Scientist: The target is the HTH-type transcriptional regulator SinR from Clostridium.

Target sequence: MENTQESFGSLIKYLRKQKGMSLKELSDITNLSCSYISRMETEERVNPTIYCIQKLMAALNIDISTIENLFPFSPEEKIKKDIDTIEDLLLNERYLFGQKEASISVKLSLRELIKILEEYVTKEACDREDETNILQQADNLKKEIRKSI

Starting minibinder: GLTREERAARYKELLDETERTLGRDSLEYLDVRFYHRMALMNIGRATMAEVKADFLAGVEAYNRVEAAAAQ

In silico complex, binder last:
């Protein structure tokens, strides 16, 4: 059988389906959102970070020796303007937070805080535990920012 | 669209800009260096061994940051 992979995204899709994995299963293993993985597989998002590549390769048992075959003919960047989730934007884009470019650790902490806030604002009734969770995650973010020297 | 040579040149420009703004030790620099090296390999000016080395250096850097965040 001929190999049909033309990109990293097409290889990810092929191997995920070959292993019988859902997007959610791969998402849980890699800590990447289902939406992000789907966009990678459909080539709507190109040039992933080394972090994302490493997580996907580990989850699907892809050897680093295959890198040559993954990117030699990547199409020119095609920017398809879709509405990203705020969680994807926080992890995958470059931005300033606290007047500094957000590091990966700050991005992860911001994503968690925003996730907690989304849950909070959509709840019909809130209690002290909900408020405590918000404050606790804000403290975690503060620690992450303070770690930069 | 861009030719392979033009893409390599564009990545070189981005690499230089990222170095100036964020420094050679930033994760962003390591990402761009990896893609620049692949672009060079696609036009015969870098080896797979060099691409793998850049990738693994980036993996190590990301792992250190992730481990520190978990403490």
């Amino acid at each position: 059988m001929e190999n049909t992979q033309e990109s990293f995204g097409s290889l990810i899709k092929y191997l995920r389906k070959q292993k019988g994995m859902s997007l959610k299963e791969l998402s849980d293993i890699t800590n990447l959102s289902c939406s992000y993985i789907s966009r990678m597989e459909t080539e709507e998002r190109v040039n992933p970070t080394i972090y994302c590549i490493q997580k996907l390769m580990a989850a699907l048992n892809i050897d680093i020796s295959t890198i040559e075959n993954l990117f030699p003919f990547s199409p020119e960047e095609k920017i398809k303007k879709d509405i990203d989730t705020i969680e994807d934007l926080l992890l995958n884009e470059r931005y300033l937070f606290g007047q500094k470019e957000a590091s990966i650790s700050v991005k992860l902490s911001l994503r968690e805080l925003i996730k907690i806030l989304e849950e909070y604002v959509t709840k019909e009734a809130c209690d002290r535990e909900d408020e405590t969770n918000i404050l606790q995650q804000a403290d975690n973010l503060k620690k992450e920012i303070r770690k930069s020297i | 669209g861009l030719t392979r040579e033009e893409r390599a040149a564009r990545y070189k420009e981005l690499l230089d800009e990222t170095e100036r703004t964020l420094g050679r030790d930033s994760l962003e620099y390591l990402d761009v260096r990896f893609y620049h090296r692949m672009a060079l390999m696609n036009i015969g000016r870098a080896t797979m061994a060099e691409v793998k080395a850049d990738f693994l250096a980036g993996v190590e850097a990301y792992n250190r940051v992730e481990a520190a965040a978990a403490q």

Colleague: All the structures, and the effects of every sequence change, are computed predictions rather than measurements.

Scientist: Do glutamine in place of the binder's Asp31 and glutamate in place of its Lys52 weaken or strengthen binding?

Colleague: They weaken predicted binding. Gln31 keeps the aspartate's hydrogen bond to the backbone of target Ile50, while Glu52 holds on to target Ile64 but loses Ser65. The binder also shifts, and its Tyr35 no longer rests against target Pro48. Either replacement could be responsible.

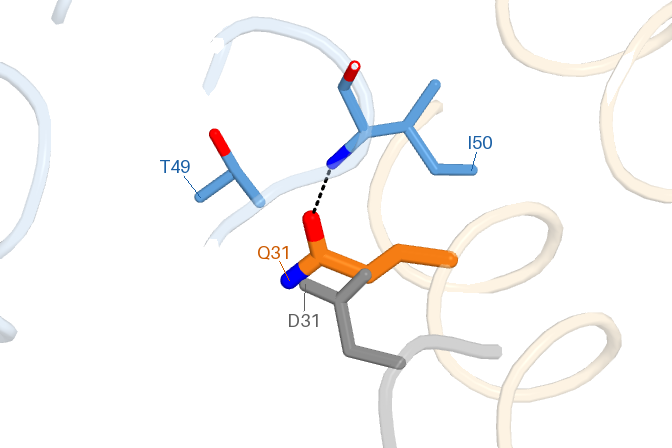
Glutamine (orange) in place of binder Asp31 (gray), beside target Thr49 and Ile50 (blue). Throughout, dashed lines are the polar contacts of just the one model drawn; the text goes by what most predictions agree on, which may be fewer bonds.

Scientist: How does a mutant with isoleucine in place of Leu2, valine in place of Leu22, arginine in place of Phe34 and isoleucine in place of Ala69 stack up against the parent sequence?

Colleague: Far behind in predicted binding, with no reliable placement on the target. Binder Phe34 normally lies against target Ile50 and Ile53. Burying a charge among those hydrophobic side chains is a plausible cause, though it isn't tested alone.

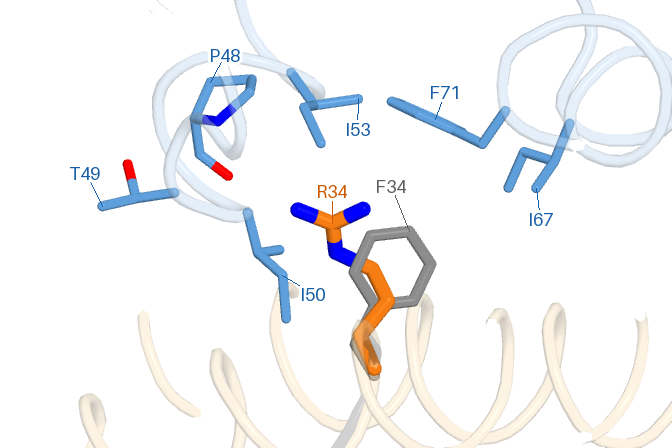
Arginine in place of Phe34, overlaid on the parent pose near target Ile50, Ile53 and Phe71.

Scientist: What is the expected effect of leucine in place of Arg7, glutamate in place of Lys52 and leucine in place of Glu66?

Colleague: They are expected to enhance binding, and this mutant becomes the parent sequence. Leu7 settles against target Pro72 and Ser74, which the arginine only grazes. Leu66 trades a hydrogen bond to target Tyr51 and a salt bridge to target Lys55 for packing against Tyr51. Binder Tyr11 and Tyr35 also reach that proline, so added nonpolar contact may outweigh the lost polar bonds.

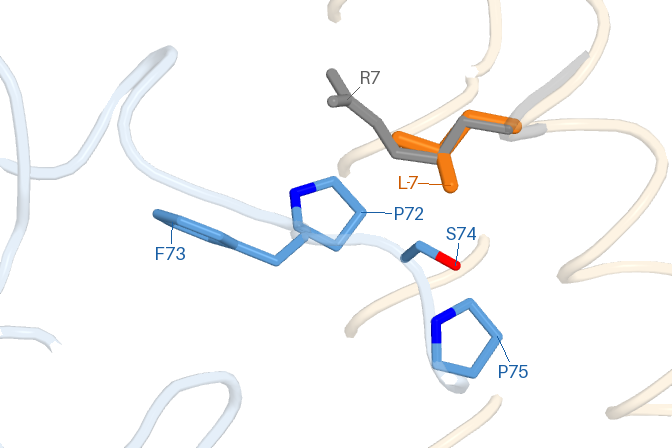
Leucine in place of Arg7 near target Pro72 and Ser74, with the old binder overlaid on the new pose.

Scientist: Is the binder improved by alanine in place of Leu7, histidine in place of Asp31, isoleucine in place of Met38 and alanine in place of Gly58?

Colleague: It appears not; predicted binding worsens sharply, and no dependable complex emerges. In the parent sequence, Leu7 meets target Pro72, Asp31 bonds to the target backbone, and Met38 covers target Ile67 and Phe71. Several supports change together, so the blame can't be assigned.

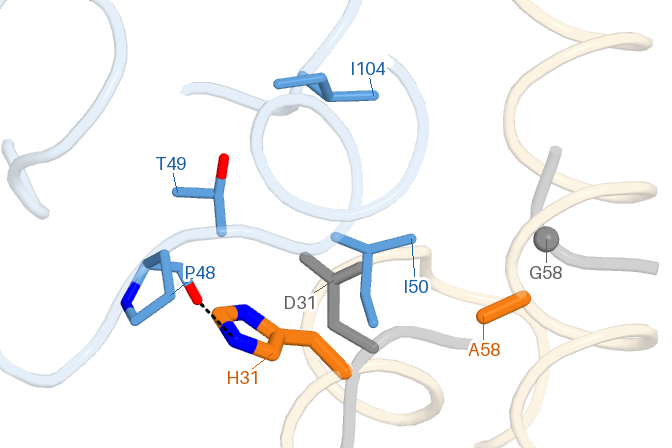
Histidine in place of Asp31 and alanine in place of Gly58, near target Thr49 and Ile50.

Scientist: Characterise the outcome of glutamine in place of Phe55 and serine in place of Ala69.

Colleague: Greatly impaired binding, as modelled. From the binder's third helix, Phe55 spans target Ile50, Ile53, Gln54 and Ile64; glutamine reaches only Ile50. A polar amide probably covers this greasy patch poorly, although position 69 also loses its backbone hydrogen bond to target Asn140.

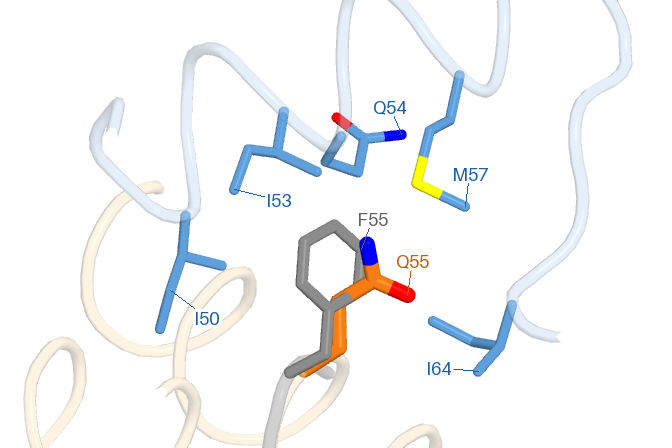
Glutamine in place of Phe55, facing target Ile50, Ile53, Gln54 and Ile64.

Scientist: Do phenylalanine in place of Tyr11 and leucine in place of Asp31 impair binding?

Colleague: Yes, severely in the prediction, which leaves the binder's position uncertain. Tyr11 hydrogen-bonds to target Asn47 and the Phe73 backbone, and Asp31 to the backbone of target Ile50. Neither new side chain can make such bonds, but this mutant can't show which loss matters.

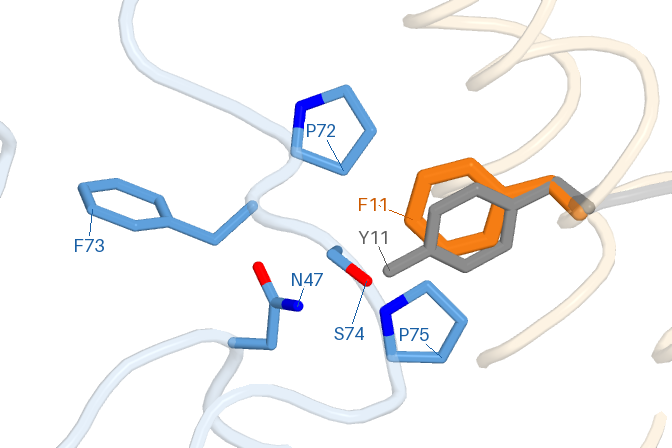
Phenylalanine in place of Tyr11, overlaid on the parent pose near target Asn47 and Phe73.

Scientist: Take arginine in place of Leu7, tyrosine in place of Leu30, phenylalanine in place of Tyr35 and arginine in place of Leu56. Weaker or stronger?

Colleague: Predicted binding is much weaker. Phe35 still touches target Pro48 but lacks the hydroxyl to bond to its backbone, and it loses target Asn47, Phe71 and Pro72 while picking up Ile53 and Phe73. Arg7 loses target Ser74, and binder positions 30 and 56 hardly engage either way. The hydroxyl may be what holds the ring in position.

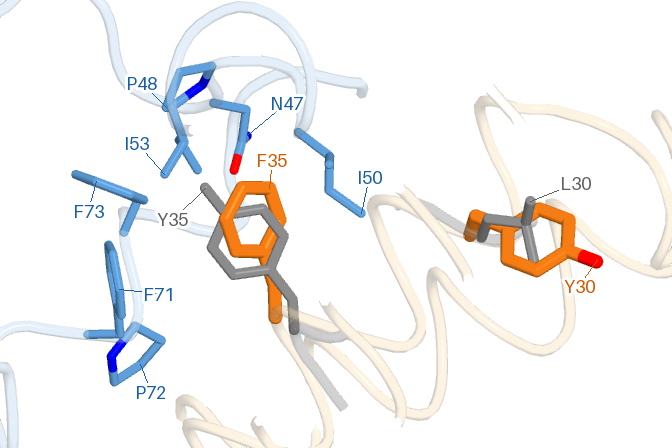
Phenylalanine in place of Tyr35 and tyrosine in place of Leu30, near target Pro48, Ile50 and Phe71.

Scientist: Where do alanine in place of Tyr35, alanine in place of Phe55 and leucine in place of Ala69 leave the binder against the parent sequence?

Colleague: Far behind, by prediction, with no trustworthy pose. A methyl group can't stand in for Tyr35 against the target's loops or Phe55 against its helices, so removing both rings probably hollows out the interface.

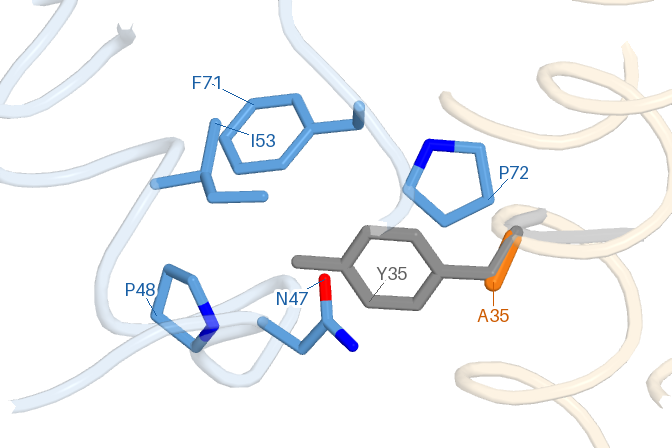
Alanine in place of Tyr35, overlaid on the parent pose near target Asn47, Pro48 and Phe71.

Scientist: What should I expect from asparagine in place of Tyr11, arginine in place of Asp31 and leucine in place of Ala70?

Colleague: They are expected to diminish binding greatly, and the docking is unresolved. Asparagine has no ring to lay against target Pro72 and Pro75. Arginine is long and donates hydrogen bonds, so it is unlikely to mimic Asp31, a short acceptor, at the backbone of target Ile50. Binder Ala70 is peripheral.

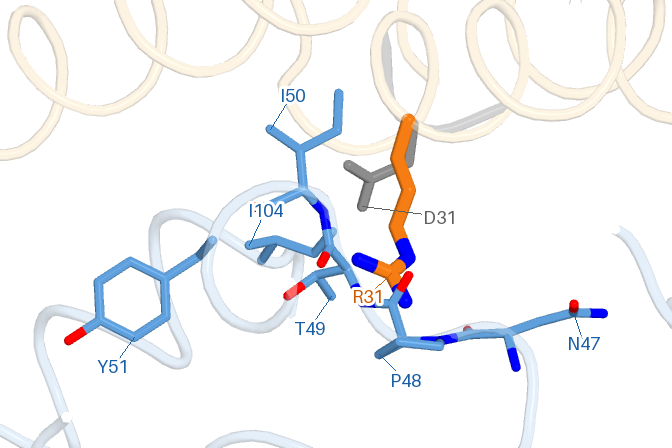
Arginine in place of Asp31, overlaid on the parent pose near target Thr49, Ile50 and Tyr51.

Scientist: Does the binder improve with valine in place of Leu27, glutamine in place of Glu28, glutamate in place of Asp31 and phenylalanine in place of Tyr62?

Colleague: Apparently not; modelled binding is far worse. Val27 and Gln28 let go of target Ile104, and Phe62 keeps target Tyr51 but loses Ile50 and Ile104. Glu31 preserves the backbone hydrogen bond. Each replacement looks conservative, yet together they release the grip around target Ile104, which may explain the drop.

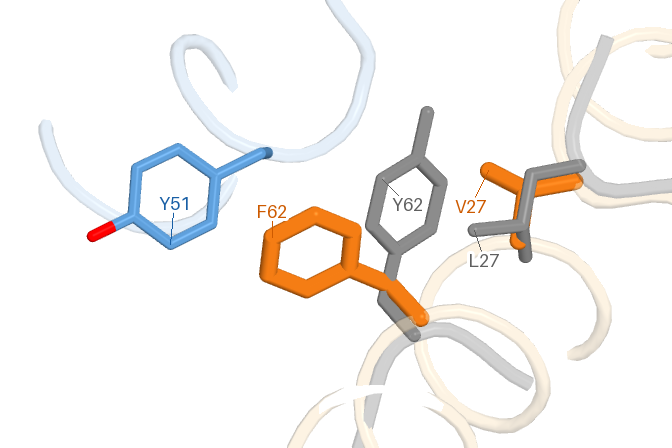
Phenylalanine in place of Tyr62 and valine in place of Leu27, with target Tyr51 and the old binder overlaid on the new pose.

Scientist: Describe the outcome of histidine in place of Leu7, leucine in place of Tyr62 and leucine in place of Ala69.

Colleague: Heavily impaired binding is predicted. His7 loses target Pro72, as do binder Tyr11 and Tyr35, and Leu62 no longer reaches target Ile50 or Ile104. Leu69 finds target Leu108 and Glu144, but new contact at the edge doesn't seem to repay those losses.

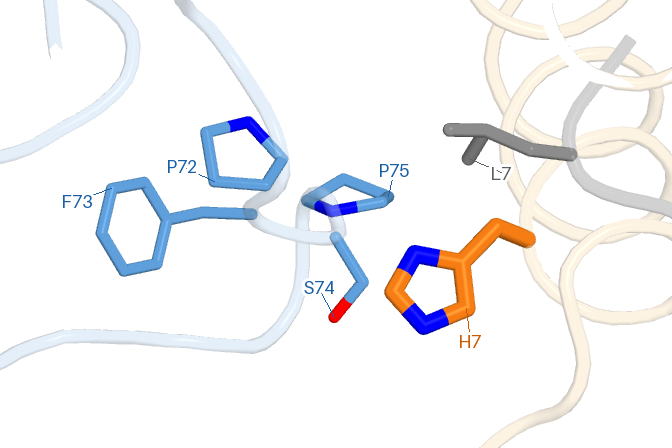
Histidine in place of Leu7, beside target Pro72 through Pro75.

Scientist: Is binding impaired by tryptophan in place of Phe34 and methionine in place of Gly58?

Colleague: Yes, computed binding falls steeply. Trp34 keeps target Ile50 and Ile53 and adds Ile64 and Ile67, while Met58, like the glycine, only brushes target Ile50. Binder Phe55 loses that isoleucine, which could reflect crowding, but the contacts don't readily explain so large a fall.

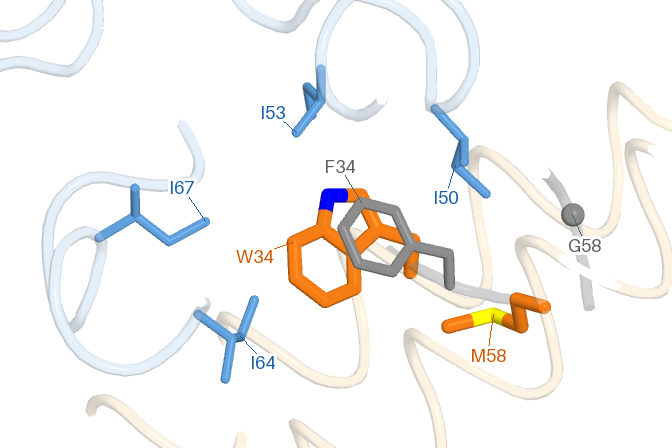
Tryptophan in place of Phe34 and methionine in place of Gly58, near target Ile50, Ile53, Ile64 and Ile67.

Scientist: Do phenylalanine in place of Tyr11 and alanine in place of Val59 weaken or strengthen binding?

Colleague: Neither; predicted binding is about steady, and the parent sequence stays. Phe11 gives up the tyrosine's hydrogen bonds but remains against target Pro72 and Pro75, and Ala59 still meets target Gln54. The hydroxyl looks dispensable, which points to leucine in place of Asp31 as the likelier problem in the earlier Phe11 mutant.

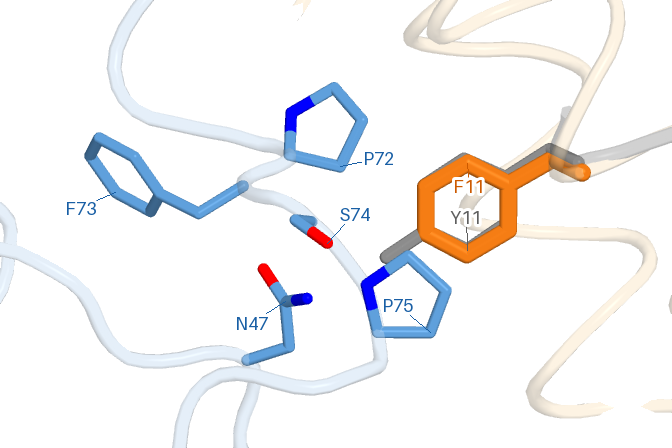
Phenylalanine in place of Tyr11, near target Asn47, Pro72 and Pro75.

Scientist: How does a mutant with leucine in place of Tyr35, histidine in place of Phe55, histidine in place of Val59 and asparagine in place of Gln71 compare with the parent sequence?

Colleague: It is predicted to trail far behind, without a credible bound arrangement. Leucine can't supply the tyrosine's hydrogen bond to target Pro48, and histidine is smaller and more polar than phenylalanine. That fits a need for binder Tyr35 and Phe55, without isolating either.

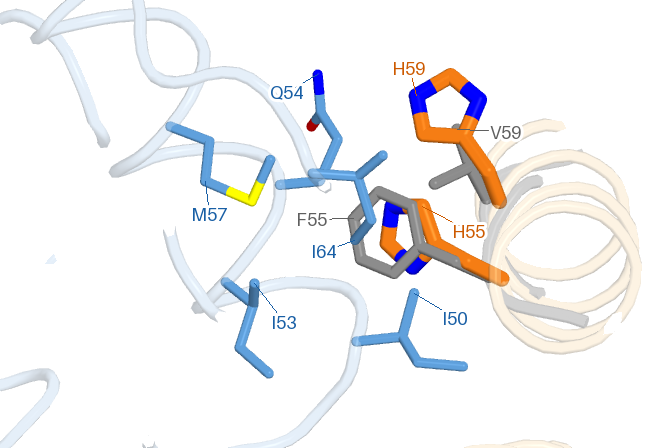
Histidines in place of Phe55 and Val59, overlaid on the parent pose near target Ile53, Gln54 and Ile64.

Scientist: Briefly, what is the expected effect of phenylalanine in place of Tyr11 and glutamine in place of Asn42?

Colleague: Enhanced binding is expected, and both enter the parent sequence. Gln42, longer by a methylene, keeps the hydrogen bond to the backbone of target Phe71 and also reaches that of Glu68. Phe11 sheds the hydroxyl's bonds and nestles against target Pro72, Phe73 and Pro75, while binder Tyr35 gains a bond to the backbone of target Asn47. Since Phe11 brings no gain alongside Ala59, the glutamine may be contributing, but it is never tested alone.

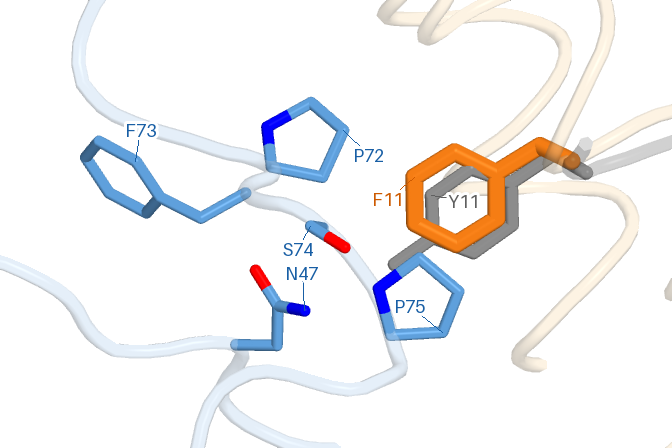
Phenylalanine in place of Tyr11, beside target Pro72, Phe73 and Pro75.

Scientist: Is this binder improved by leucine in place of Met41, isoleucine in place of Val51, phenylalanine in place of Tyr62 and valine in place of Ala70?

Colleague: It appears not; predicted binding is much poorer. Leu41 stays against target Glu68, and binder positions 51 and 70 scarcely participate. Phe62 again loses target Ile50 and Ile104, and binder Phe34 loses target Ile64 and Phe71. Every mutant replacing Tyr62 fares badly, suggesting that the whole tyrosine matters, though each carries other changes.

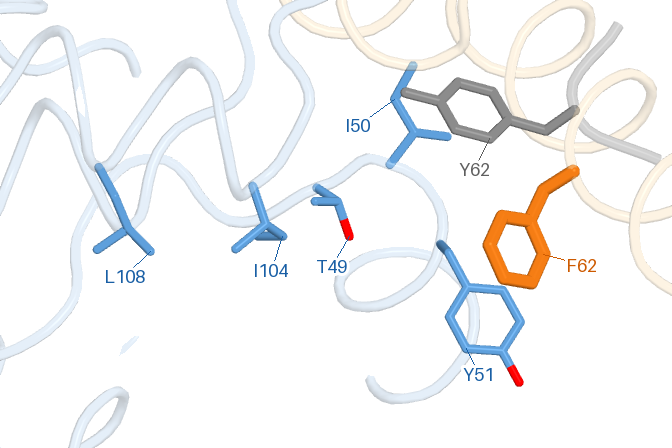
Phenylalanine in place of Tyr62, near target Ile50, Tyr51 and Ile104.

Scientist: Characterise leucine in place of Phe11, methionine in place of Glu28, glutamate in place of Phe55 and valine in place of Leu66.

Colleague: Severely impaired binding in the prediction, with a pose too uncertain to read. Glu55 would bring a charge to target Ile50, Ile53, Met57 and Ile64, where shedding water is probably costly. Methionine also can't be expected to keep Glu28's hydrogen bond to the backbone of target Ile104, and the other replacements shrink side chains that touch the target.

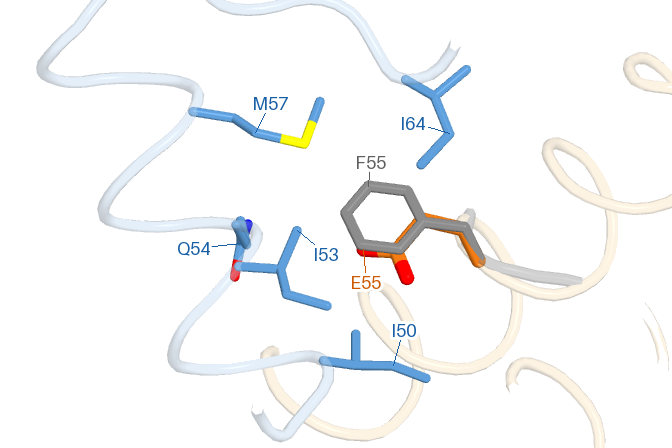
Glutamate in place of Phe55, overlaid on the parent pose near target Ile50, Ile53, Met57 and Ile64.

Scientist: Do arginine in place of Leu7, tyrosine in place of Arg10, lysine in place of Met41 and glutamate in place of Leu66 impair binding?

Colleague: No, they improve predicted binding, and all are kept. Arg7 bonds to the backbone of target Pro72 and forms a salt bridge with Glu77, neither of which leucine's side chain can do. Tyr10 gives up a salt bridge to target Glu76 and lies along Ser74 and Pro75. Lys41 turns simple contact with target Glu68 into a salt bridge, and Glu66 regains its bonds to target Tyr51 and Lys55. Charge pairing plausibly helps, but Arg7 and Glu66 are both starting residues, so their value may depend on their surroundings.

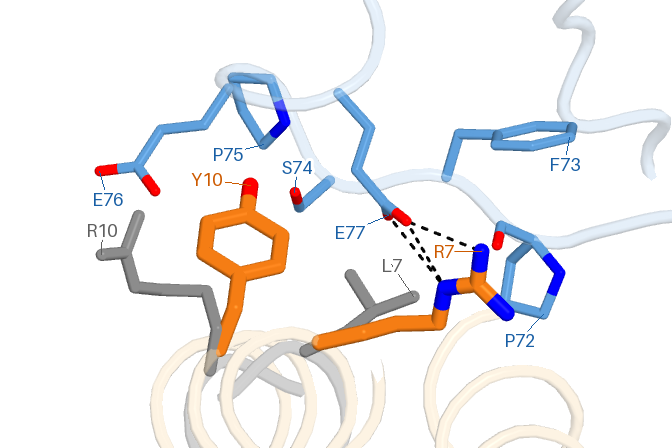
Arginine in place of Leu7 and tyrosine in place of Arg10, along target Pro72 through Glu77.

Scientist: Which design is best overall?

Colleague: That one, which is predicted to bind far better than the start. It carries tyrosine in place of Arg10, phenylalanine in place of Tyr11, lysine in place of Met41, glutamine in place of Asn42 and glutamate in place of Lys52.

Final sequence: GLTREERAAYFKELLDETERTLGRDSLEYLDVRFYHRMALKQIGRATMAEVEADFLAGVEAYNRVEAAAAQ

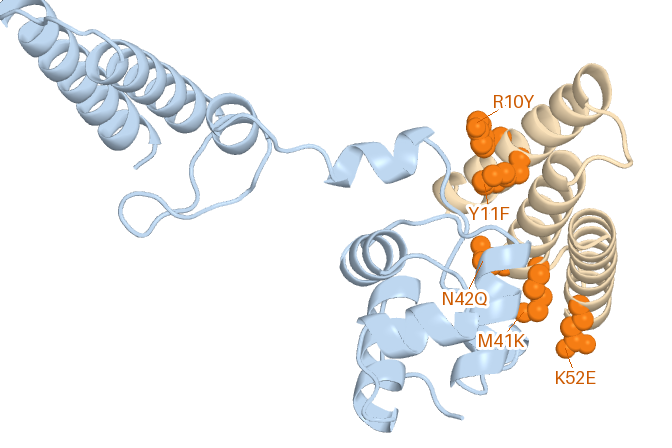
The final complex, with the target pale blue, the binder pale orange and side chains that differ from the start as orange spheres.

Scientist: What does this target want from a binder?

Colleague: The predictions favor an aromatic core, though every mutant combines replacements, so individual roles are inferred. Binder Phe34 and Phe55 cover target Ile50, Ile53 and Ile64, and binder Tyr62 lies against target Ile50 and Tyr51. Around that core, they favor side chains that hydrogen-bond to the target's backbone: Asp31 to target Ile50, Tyr35 to target Asn47 and Pro48, and Gln42 to target Glu68 and Phe71.

At the rim, the favored design sets rings at binder positions 10 and 11 against target Pro72 through Pro75, and pairs binder Arg7, Lys41 and Glu66 with target Glu77, Glu68 and Lys55, respectively. The predictions argue against small or polar residues at binder position 55, charge or extra bulk around 34, and replacing Asp31, Tyr35 or Tyr62, even with close relatives.